# Notes on a Nanobody Interface: Substitutions against an NAD(P)-Binding Domain Protein

The target is an NAD(P)-binding domain-containing protein from Clupeocephala; the sequence shown may be one domain of it.

Target: MSDSIKNVAIFGATGMTGLATLPIAVAAGYNVTVLVRDPAKLPDDHKASRVVVGDVLKKDDVKKTLEGQDAVIIILGTRNDLT

Starting nanobody, numbered sequentially along the chain rather than by an antibody scheme: QVQLQESGGGLVQPGGSLRLSCAASGSDDDPLMMGWYRQVPGKERELVATIRYDGRPGFADSARGRFTISRGNAKNTVYLQMNNLKPEDTAVYYCWSLEVYDGLSETWGQGTQVTVSS

Folding the sequences together gives this model.
Amino acid sequence: MSDSIKNVAIFGATGMTGLATLPIAVAAGYNVTVLVRDPAKLPDDHKASRVVVGDVLKKDDVKKTLEGQDAVIIILGTRNDLT
Amino acid sequence: QVQLQESGGGLVQPGGSLRLSCAASGSDDDPLMMGWYRQVPGKERELVATIRYDGRPGFADSARGRFTISRGNAKNTVYLQMNNLKPEDTAVYYCWSLEVYDGLSETWGQGTQVTVSS
Repeated sequence: MSDSIKNVAIFGATGMTGLATLPIAVAAGYNVTVLVRDPAKLPDDHKASRVVVGDVLKKDDVKKTLEGQDAVIIILGTRNDLT
Repeated sequence: QVQLQESGGGLVQPGGSLRLSCAASGSDDDPLMMGWYRQVPGKERELVATIRYDGRPGFADSARGRFTISRGNAKNTVYLQMNNLKPEDTAVYYCWSLEVYDGLSETWGQGTQVTVSS
């Protein structure tokens, strides 16, 4: 098993900054997993390795998203940006 | 509220070793992930190492092979063992934790200075 950071989870991927960040992370060579409430908000040609449908407010959905992940990118801003 | 307290920084010669400690308090649950970032003045913080709830470590390329990360027995403490230190490792090292308290949140420590100099 590798201990290098390759598998990265992104939280907030369907916001404006998240939609810009996702392709950059994939192009950098990371295997990206996203947690989204509505997968239809992702572009049809997104390159995420894994899409978890769920809610960042739910601990089990966050834990599921973190399975196999080496690092996280959090693009949620303040508490009122949890959409 | 989770609070993080780092310790173990200091001045060390090139090739030397330091062990950083970080203790989390103020939460009933173990953090989902903890780790270490570092920051050189004028630069952005960079990730050094992570450790998941289940003990899986991850390392930035600059740390792989020289650093190890582990959890203490209580699982709310994390250690960074830094070996073969180089002047470019000089930075403020910040403990970081990820939790779901009221939504997803991250917590940062106040930082501990590591200086590697002859």

Nobody has measured binding here: the structures and the effects of every substitution are both outputs of a structure prediction model.

## R52K

The starting design is the first parent. Its Arg52 lies in CDR2, loosely near target residues Leu66, Glu67, Gly68 and Gln69. R52K shortens the side chain and keeps its positive charge.

The calculation neither favors nor disfavors this mutant clearly, so the parent stays as it is. Lys52 now hydrogen-bonds to the backbone of target Leu66 and Gln69, and binder Leu104 also reaches target Val62. The likely reason for the small effect is that one flexible, positively charged side chain replaces another.

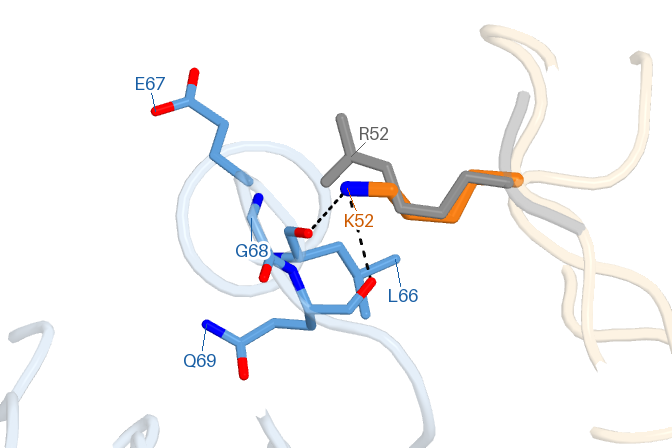
R52K in close-up, with the old side chain in gray, the new one in orange and target residues Leu66, Glu67, Gly68 and Gln69 in blue. Here and below, any dashes link polar atoms that lie close in one sampled model; the text counts only contacts that most of the models share.

## L104A

Leu104 is in CDR3. In the parent it sits among target residues Phe11, Val56, Ile74 and Leu76, a greasy patch. L104A cuts the side chain back to a single methyl group.

Predicted binding is about level with the parent's, and the substitution is not carried forward. Ala104 still touches Phe11, adds Val62, and forms a backbone-to-backbone hydrogen bond with Val56, but contact with Ile74 and Leu76 is gone. Perhaps the new contacts offset the lost hydrophobic ones.

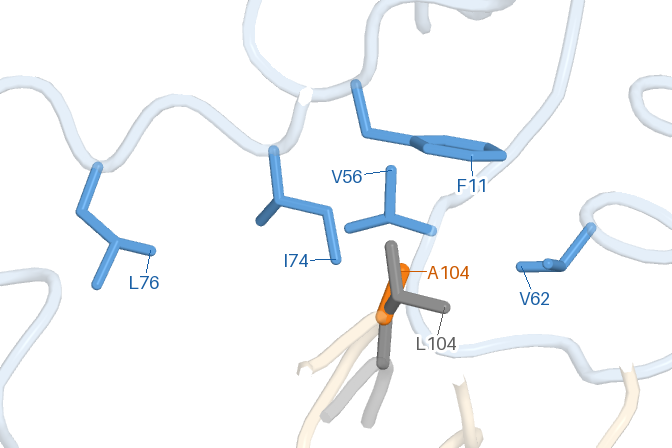
L104A in close-up, with target residues Phe11, Val56, Val62, Ile74 and Leu76.

## G58W

Gly58, in CDR2, has no side chain and only grazes target residues Asp3 and Ile5. G58W puts the largest natural side chain there.

This mutant is strongly disfavored by the calculation, and the parent stands. The model does not settle on a trustworthy placement for the mutant, so its contacts cannot be read. A plausible cause is sheer bulk where the parent has none.

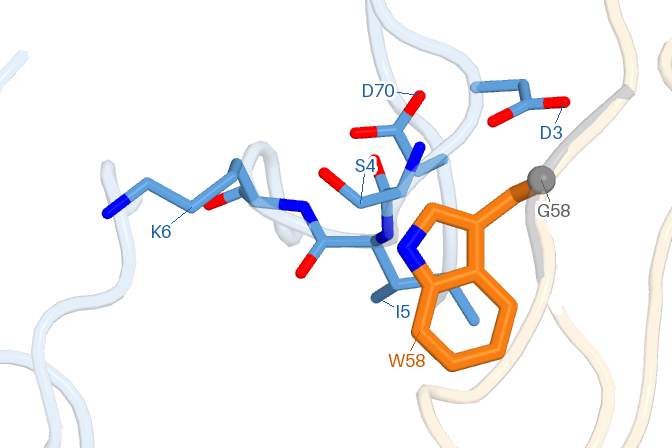
G58W in close-up, with the mutant laid onto the parent's pose and target residues Asp3, Ser4, Ile5, Lys6 and Asp70 drawn.

## V100F

Val100 belongs to CDR3 and rests against target residues Lys59 and Val62. V100F exchanges a small branched side chain for a larger aromatic one.

The substitution is predicted to boost binding, and it is carried forward: the parent now has Phe100. The ring keeps Lys59 and Val62 and extends to Leu57 and Lys58, while binder Leu32 loses its contact with target Lys63. The gain probably comes from the larger hydrophobic surface, which can lie against both Val62 and the carbon chains of the lysines.

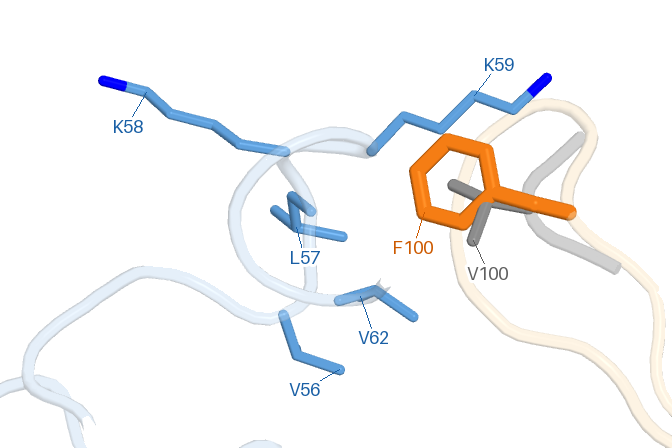
V100F in close-up, with target residues Val56, Leu57, Lys58, Lys59 and Val62.

## P57K

Pro57, in CDR2, comes only marginally close to target Asp3. P57K replaces a rigid, uncharged residue with a long, positively charged one.

The calculation sees no clear difference from the parent, which is kept. Lys57 remains at the fringe, near target Asp3 and now Asp70, and binder Arg52 gains a hydrogen bond to the backbone of target Leu66. Opposite charges attract, but Lys57 probably makes too little contact for that to count for much.

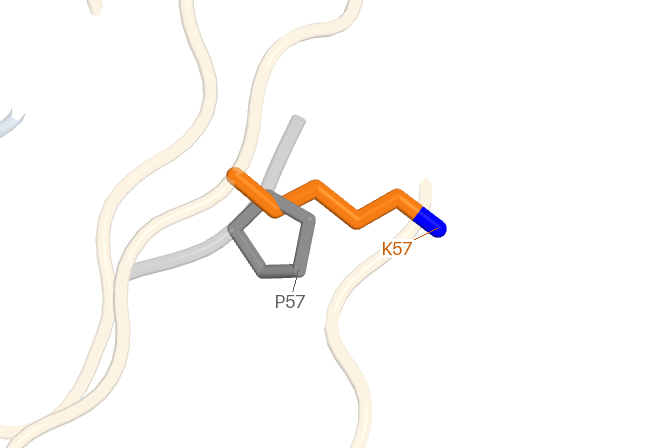
P57K in close-up, with no target residue close enough to be drawn.

## G58L

This mutant returns to Gly58, still lightly placed near target Asp3 and Ile5. G58L introduces a medium-sized, flexible hydrophobic side chain.

Predicted binding drops heavily, and the parent is retained. Again the modelled complex is too uncertain for its contacts to be interpreted. Leucine is much smaller than tryptophan, so the space available at this position may be tight indeed.

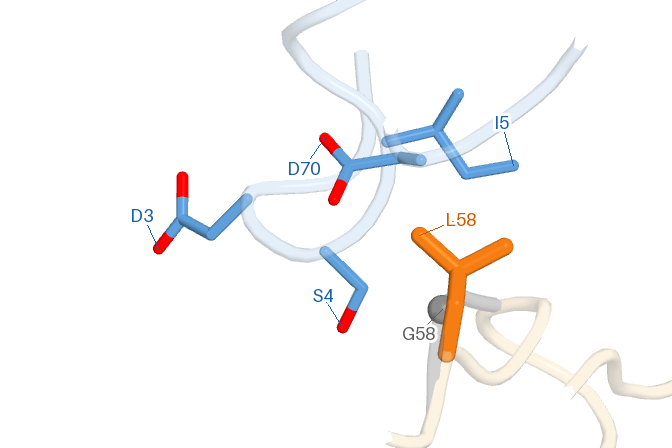
G58L in close-up, with target residues Asp3, Ser4, Ile5 and Asp70.

## E106M

Glu106, near the end of CDR3, lies against target Ile74. E106M removes a negative charge and supplies an uncharged, more hydrophobic side chain.

On balance the mutant is neither favored nor disfavored, and the parent continues unchanged. Met106 keeps the Ile74 contact. Around it, binder Thr50 gains contact with target Asp70, whereas Trp96 loses Val72 and Leu98 loses Leu66 and Ile74. Methionine suits a hydrophobic neighbor on paper; the losses elsewhere may cancel any benefit.

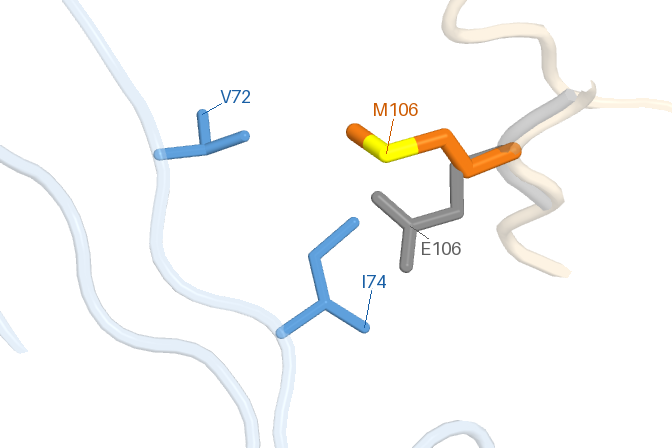
E106M in close-up, with target residues Val72 and Ile74.

## G58T

At position 58, where glycine makes only slight contact with target Asp3 and Ile5, G58T adds a small, branched side chain with a hydroxyl group.

The calculation disfavors this mutant plainly, so glycine remains in the parent. Thr58 does make contact, with target Ile5 and Asp70. In exchange, binder Met33 loses Asp70, Phe59 loses its backbone-to-backbone hydrogen bond with Ile5, and Leu104 loses Ile74. The added side chain probably disturbs neighboring contacts more than it helps.

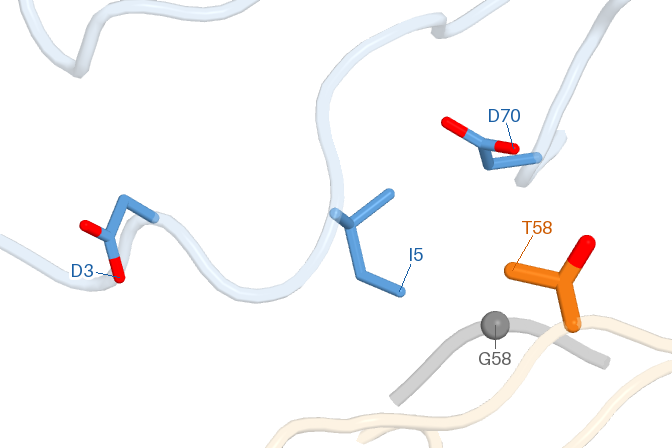
G58T in close-up, with target residues Asp3, Ile5 and Asp70.

## G58V

G58V is a close relative of the threonine mutant: similar in size and also branched, but without the hydroxyl group. The glycine it replaces has the same faint contacts with target Asp3 and Ile5.

Binding is predicted to diminish, and the parent is kept. Val58 touches target Ile5 and Asp70, just as threonine does. Binder Met33 again loses Asp70, while Phe59 loses its side-chain contact with Asp3 and its backbone-to-backbone hydrogen bond with Ile5. Since the polar and nonpolar versions both fall short, size looks a likelier cause than polarity.

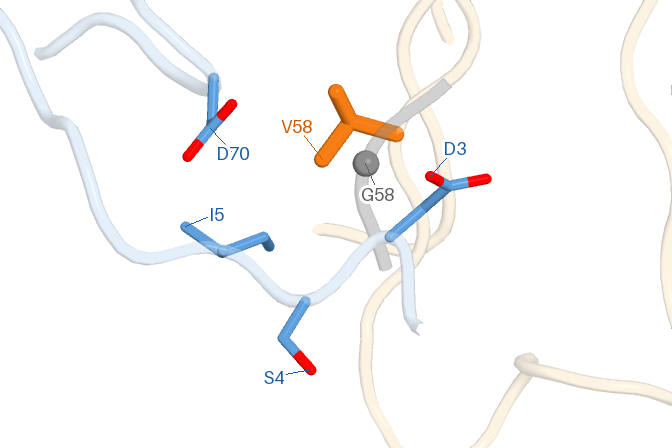
G58V in close-up, with target residues Asp3, Ser4, Ile5 and Asp70.

## L98I

Leu98, in CDR3, nestles against target Leu66, Val72 and Ile74. L98I keeps the same atoms but moves the branch point closer to the backbone.

The mutant comes out roughly equal to the parent, which does not change. Ile98 touches the same three target residues. That is unsurprising for two hydrophobic side chains of equal size.

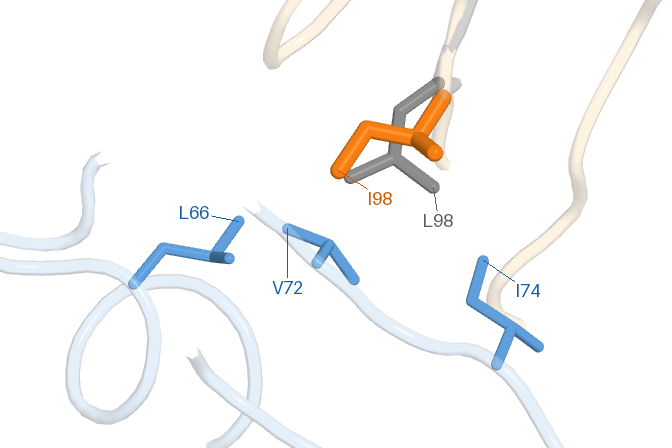
L98I in close-up, with target residues Leu66, Val72 and Ile74.

## F100I

Phe100, the substitution carried forward earlier, covers target Leu57, Lys58, Lys59 and Val62. F100I keeps a hydrophobic residue but gives up the aromatic ring.

The calculation disfavors the exchange, and Phe100 stays in the parent. Ile100 holds on to Lys59 and Val62 but loses Leu57 and Lys58, although binder Leu32 regains target Lys63. Together with V100F, this suggests that the position rewards the broad reach of the ring, not hydrophobicity alone.

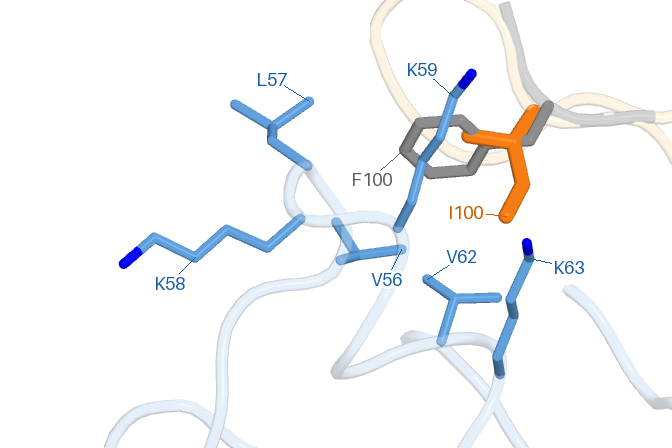
F100I in close-up, with target residues Val56, Leu57, Lys58, Lys59, Val62 and Lys63.

## G58H

G58H places a polar aromatic ring, able to carry a positive charge, where glycine lightly meets target Asp3 and Ile5.

Predicted binding falls sharply, and the parent stands. His58 contacts target Asp70, an acidic residue that might be expected to welcome it. However, binder Met33 loses Asp70, and Phe59 loses both its side-chain contact and its backbone-to-backbone hydrogen bond with Asp3. Any charge attraction seems not to repay the cost of the ring's size.

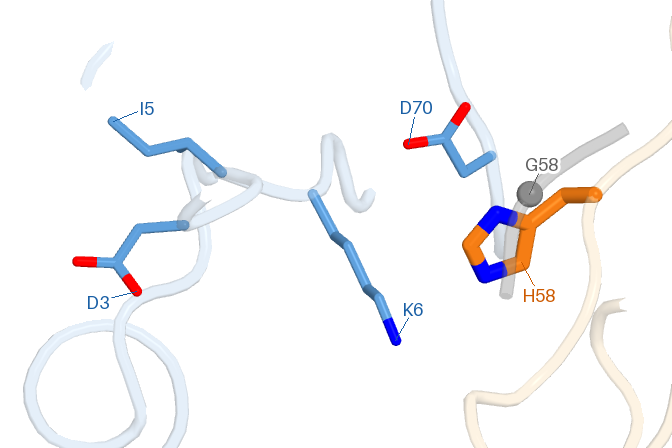
G58H in close-up, with target residues Asp3, Ile5, Lys6 and Asp70.

## L104F

Leu104 in the parent touches target Phe11, Val56, Ile74 and Leu76. L104F enlarges it to an aromatic ring, the same kind of side chain that now occupies position 100.

The mutant is disfavored by the calculation, and leucine remains. Phe104 keeps all four contacts and adds Val62. Elsewhere, binder Leu32 gains Lys63 and Arg52 gains a hydrogen bond to the backbone of Leu66, while Met33 loses Asp70. The contact list alone does not explain the decline; crowding by the larger ring is one possibility.

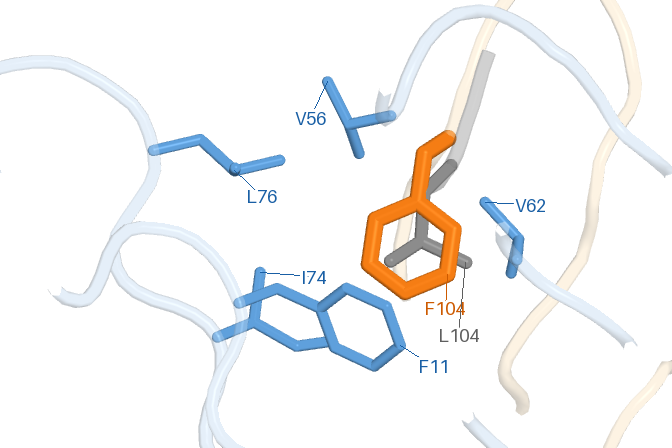
L104F in close-up, with target residues Phe11, Val56, Val62, Ile74 and Leu76.

## T50Y

Thr50, in CDR2, hydrogen-bonds to the backbone of target Asp70 and touches Ala71. T50Y keeps a hydroxyl group but sets it on a much larger aromatic side chain.

This substitution is predicted to diminish binding greatly, so Thr50 is kept. The mutant's modelled placement is not reliable enough to show what replaces the old contacts. The extra bulk is a reasonable suspect.

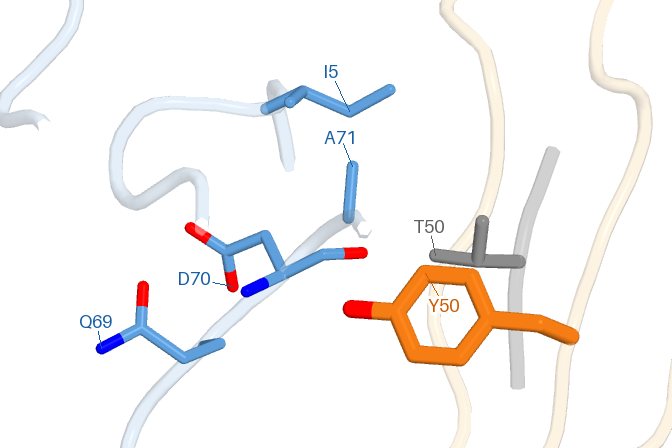
T50Y in close-up, with target residues Ile5, Gln69, Asp70 and Ala71.

## G58F

G58F sets a large, nonpolar aromatic ring at the position where glycine scarcely meets target Asp3 and Ile5.

The calculation disfavors it by a wide margin, and the parent is unchanged. Phe58 contacts target Ile5 and Asp70, and binder Arg52 gains a hydrogen bond to the backbone of Leu66. Against that, Met33 loses Asp70, and Phe59 loses its side-chain contact and backbone-to-backbone hydrogen bond with Asp3. Size is again the simplest explanation.

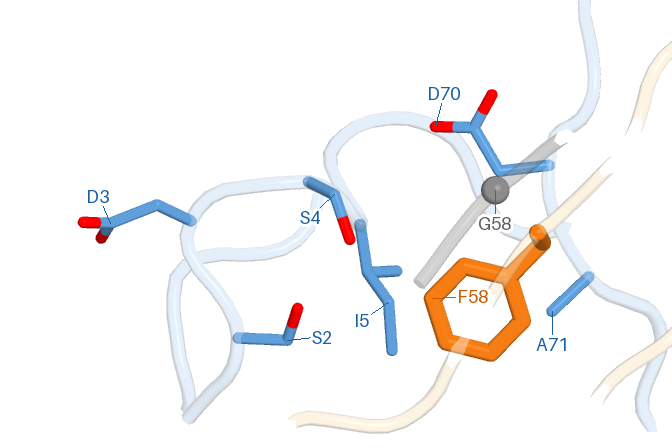
G58F in close-up, with target residues Ser2, Asp3, Ser4, Ile5, Asp70 and Ala71.

## L104Y

L104Y gives Leu104, with its neighbors Phe11, Val56, Ile74 and Leu76 on the target, an aromatic ring carrying a hydroxyl group.

Binding is predicted to suffer badly, and Leu104 remains in the parent. Tyr104 touches the same four target residues, and binder Leu32 gains Lys63, so the contacts themselves show no loss. A polar hydroxyl group is a poor match for hydrophobic surroundings, which may be why tyrosine fares even worse than phenylalanine.

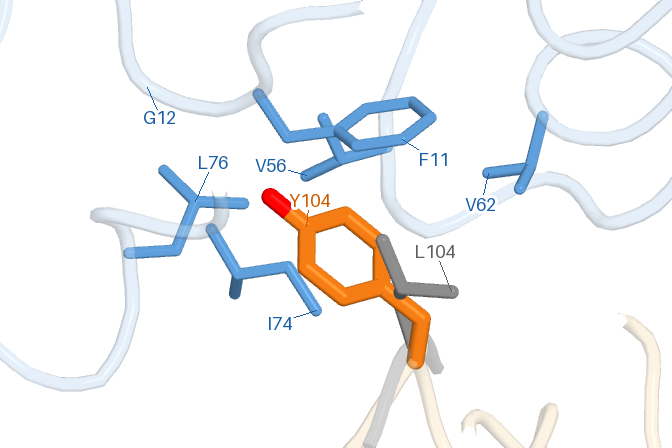
L104Y in close-up, with target residues Phe11, Gly12, Val56, Val62, Ile74 and Leu76.

## G58A

G58A makes the smallest possible side-chain addition to Gly58, a single methyl group, beside target Asp3 and Ile5.

The mutant is favored by the calculation, and Ala58 joins Phe100 in the parent. It now touches target Asp70. Binder Arg64 loses a hydrogen bond to Ser4, and Leu104 loses contact with Ile74, so the gain is not simply a matter of more contacts. A methyl group is probably small enough to fit where larger side chains do not.

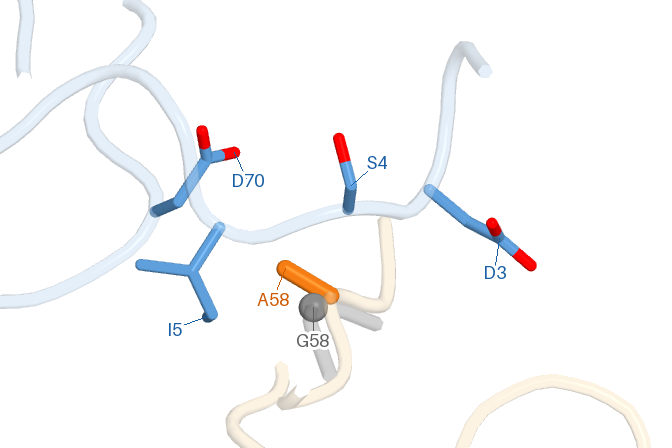
G58A in close-up, with target residues Asp3, Ser4, Ile5 and Asp70.

## The final design

The best design carries two substitutions, V100F and G58A. It is predicted to bind far better than the starting nanobody, though confidence in its modelled interface is only moderate.

Final nanobody: QVQLQESGGGLVQPGGSLRLSCAASGSDDDPLMMGWYRQVPGKERELVATIRYDGRPAFADSARGRFTISRGNAKNTVYLQMNNLKPEDTAVYYCWSLEFYDGLSETWGQGTQVTVSS

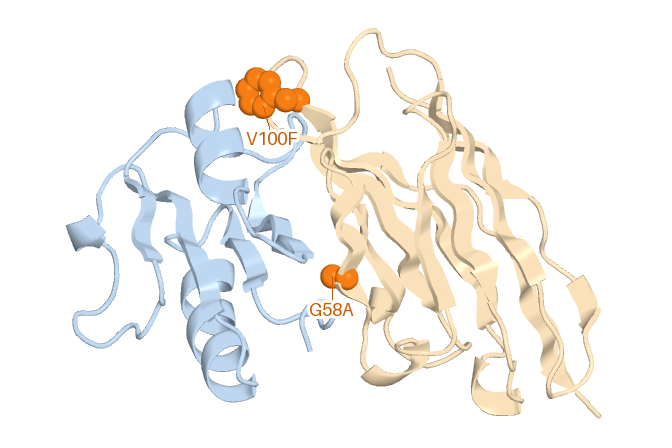
The whole final complex, with the target in pale blue, the binder in pale orange and the side chains that differ from the start as orange spheres.

## What this target wants from a binder

The predictions favor a broad hydrophobic side chain at position 100, over target Leu57, Lys58, Lys59 and Val62. Phenylalanine outperforms both valine and isoleucine there.

Position 58 calls for something tiny. Alanine beats glycine, while threonine, valine, leucine, histidine, phenylalanine and tryptophan are all disfavored, whatever their polarity.

At position 104, facing target Phe11 and Val56, leucine is a sound choice and alanine looks comparable, although alanine was tried only before Phe100 was in place. Aromatic rings are best avoided, especially tyrosine. Position 98 needs a hydrophobic side chain against Leu66, Val72 and Ile74; leucine and isoleucine appear interchangeable.

Thr50 is worth keeping for its hydrogen bond to the backbone of Asp70, and tyrosine is a poor replacement. Positions 52, 57 and 106 seem more forgiving, at least toward the single substitution tried at each.

Other contacts in the final model are untested by substitution. They include salt bridges from binder Asp29 to target Lys59 and from binder Arg64 to target Asp3, and the backbone pairing of binder Phe59 with target Asp3 and Ile5. Keeping them is a cautious choice, not a demonstrated need.

The wider lesson is that more contact does not guarantee better predicted binding: several disfavored mutants touch as many target residues as the parent, or more, at the substituted position. Fit matters too.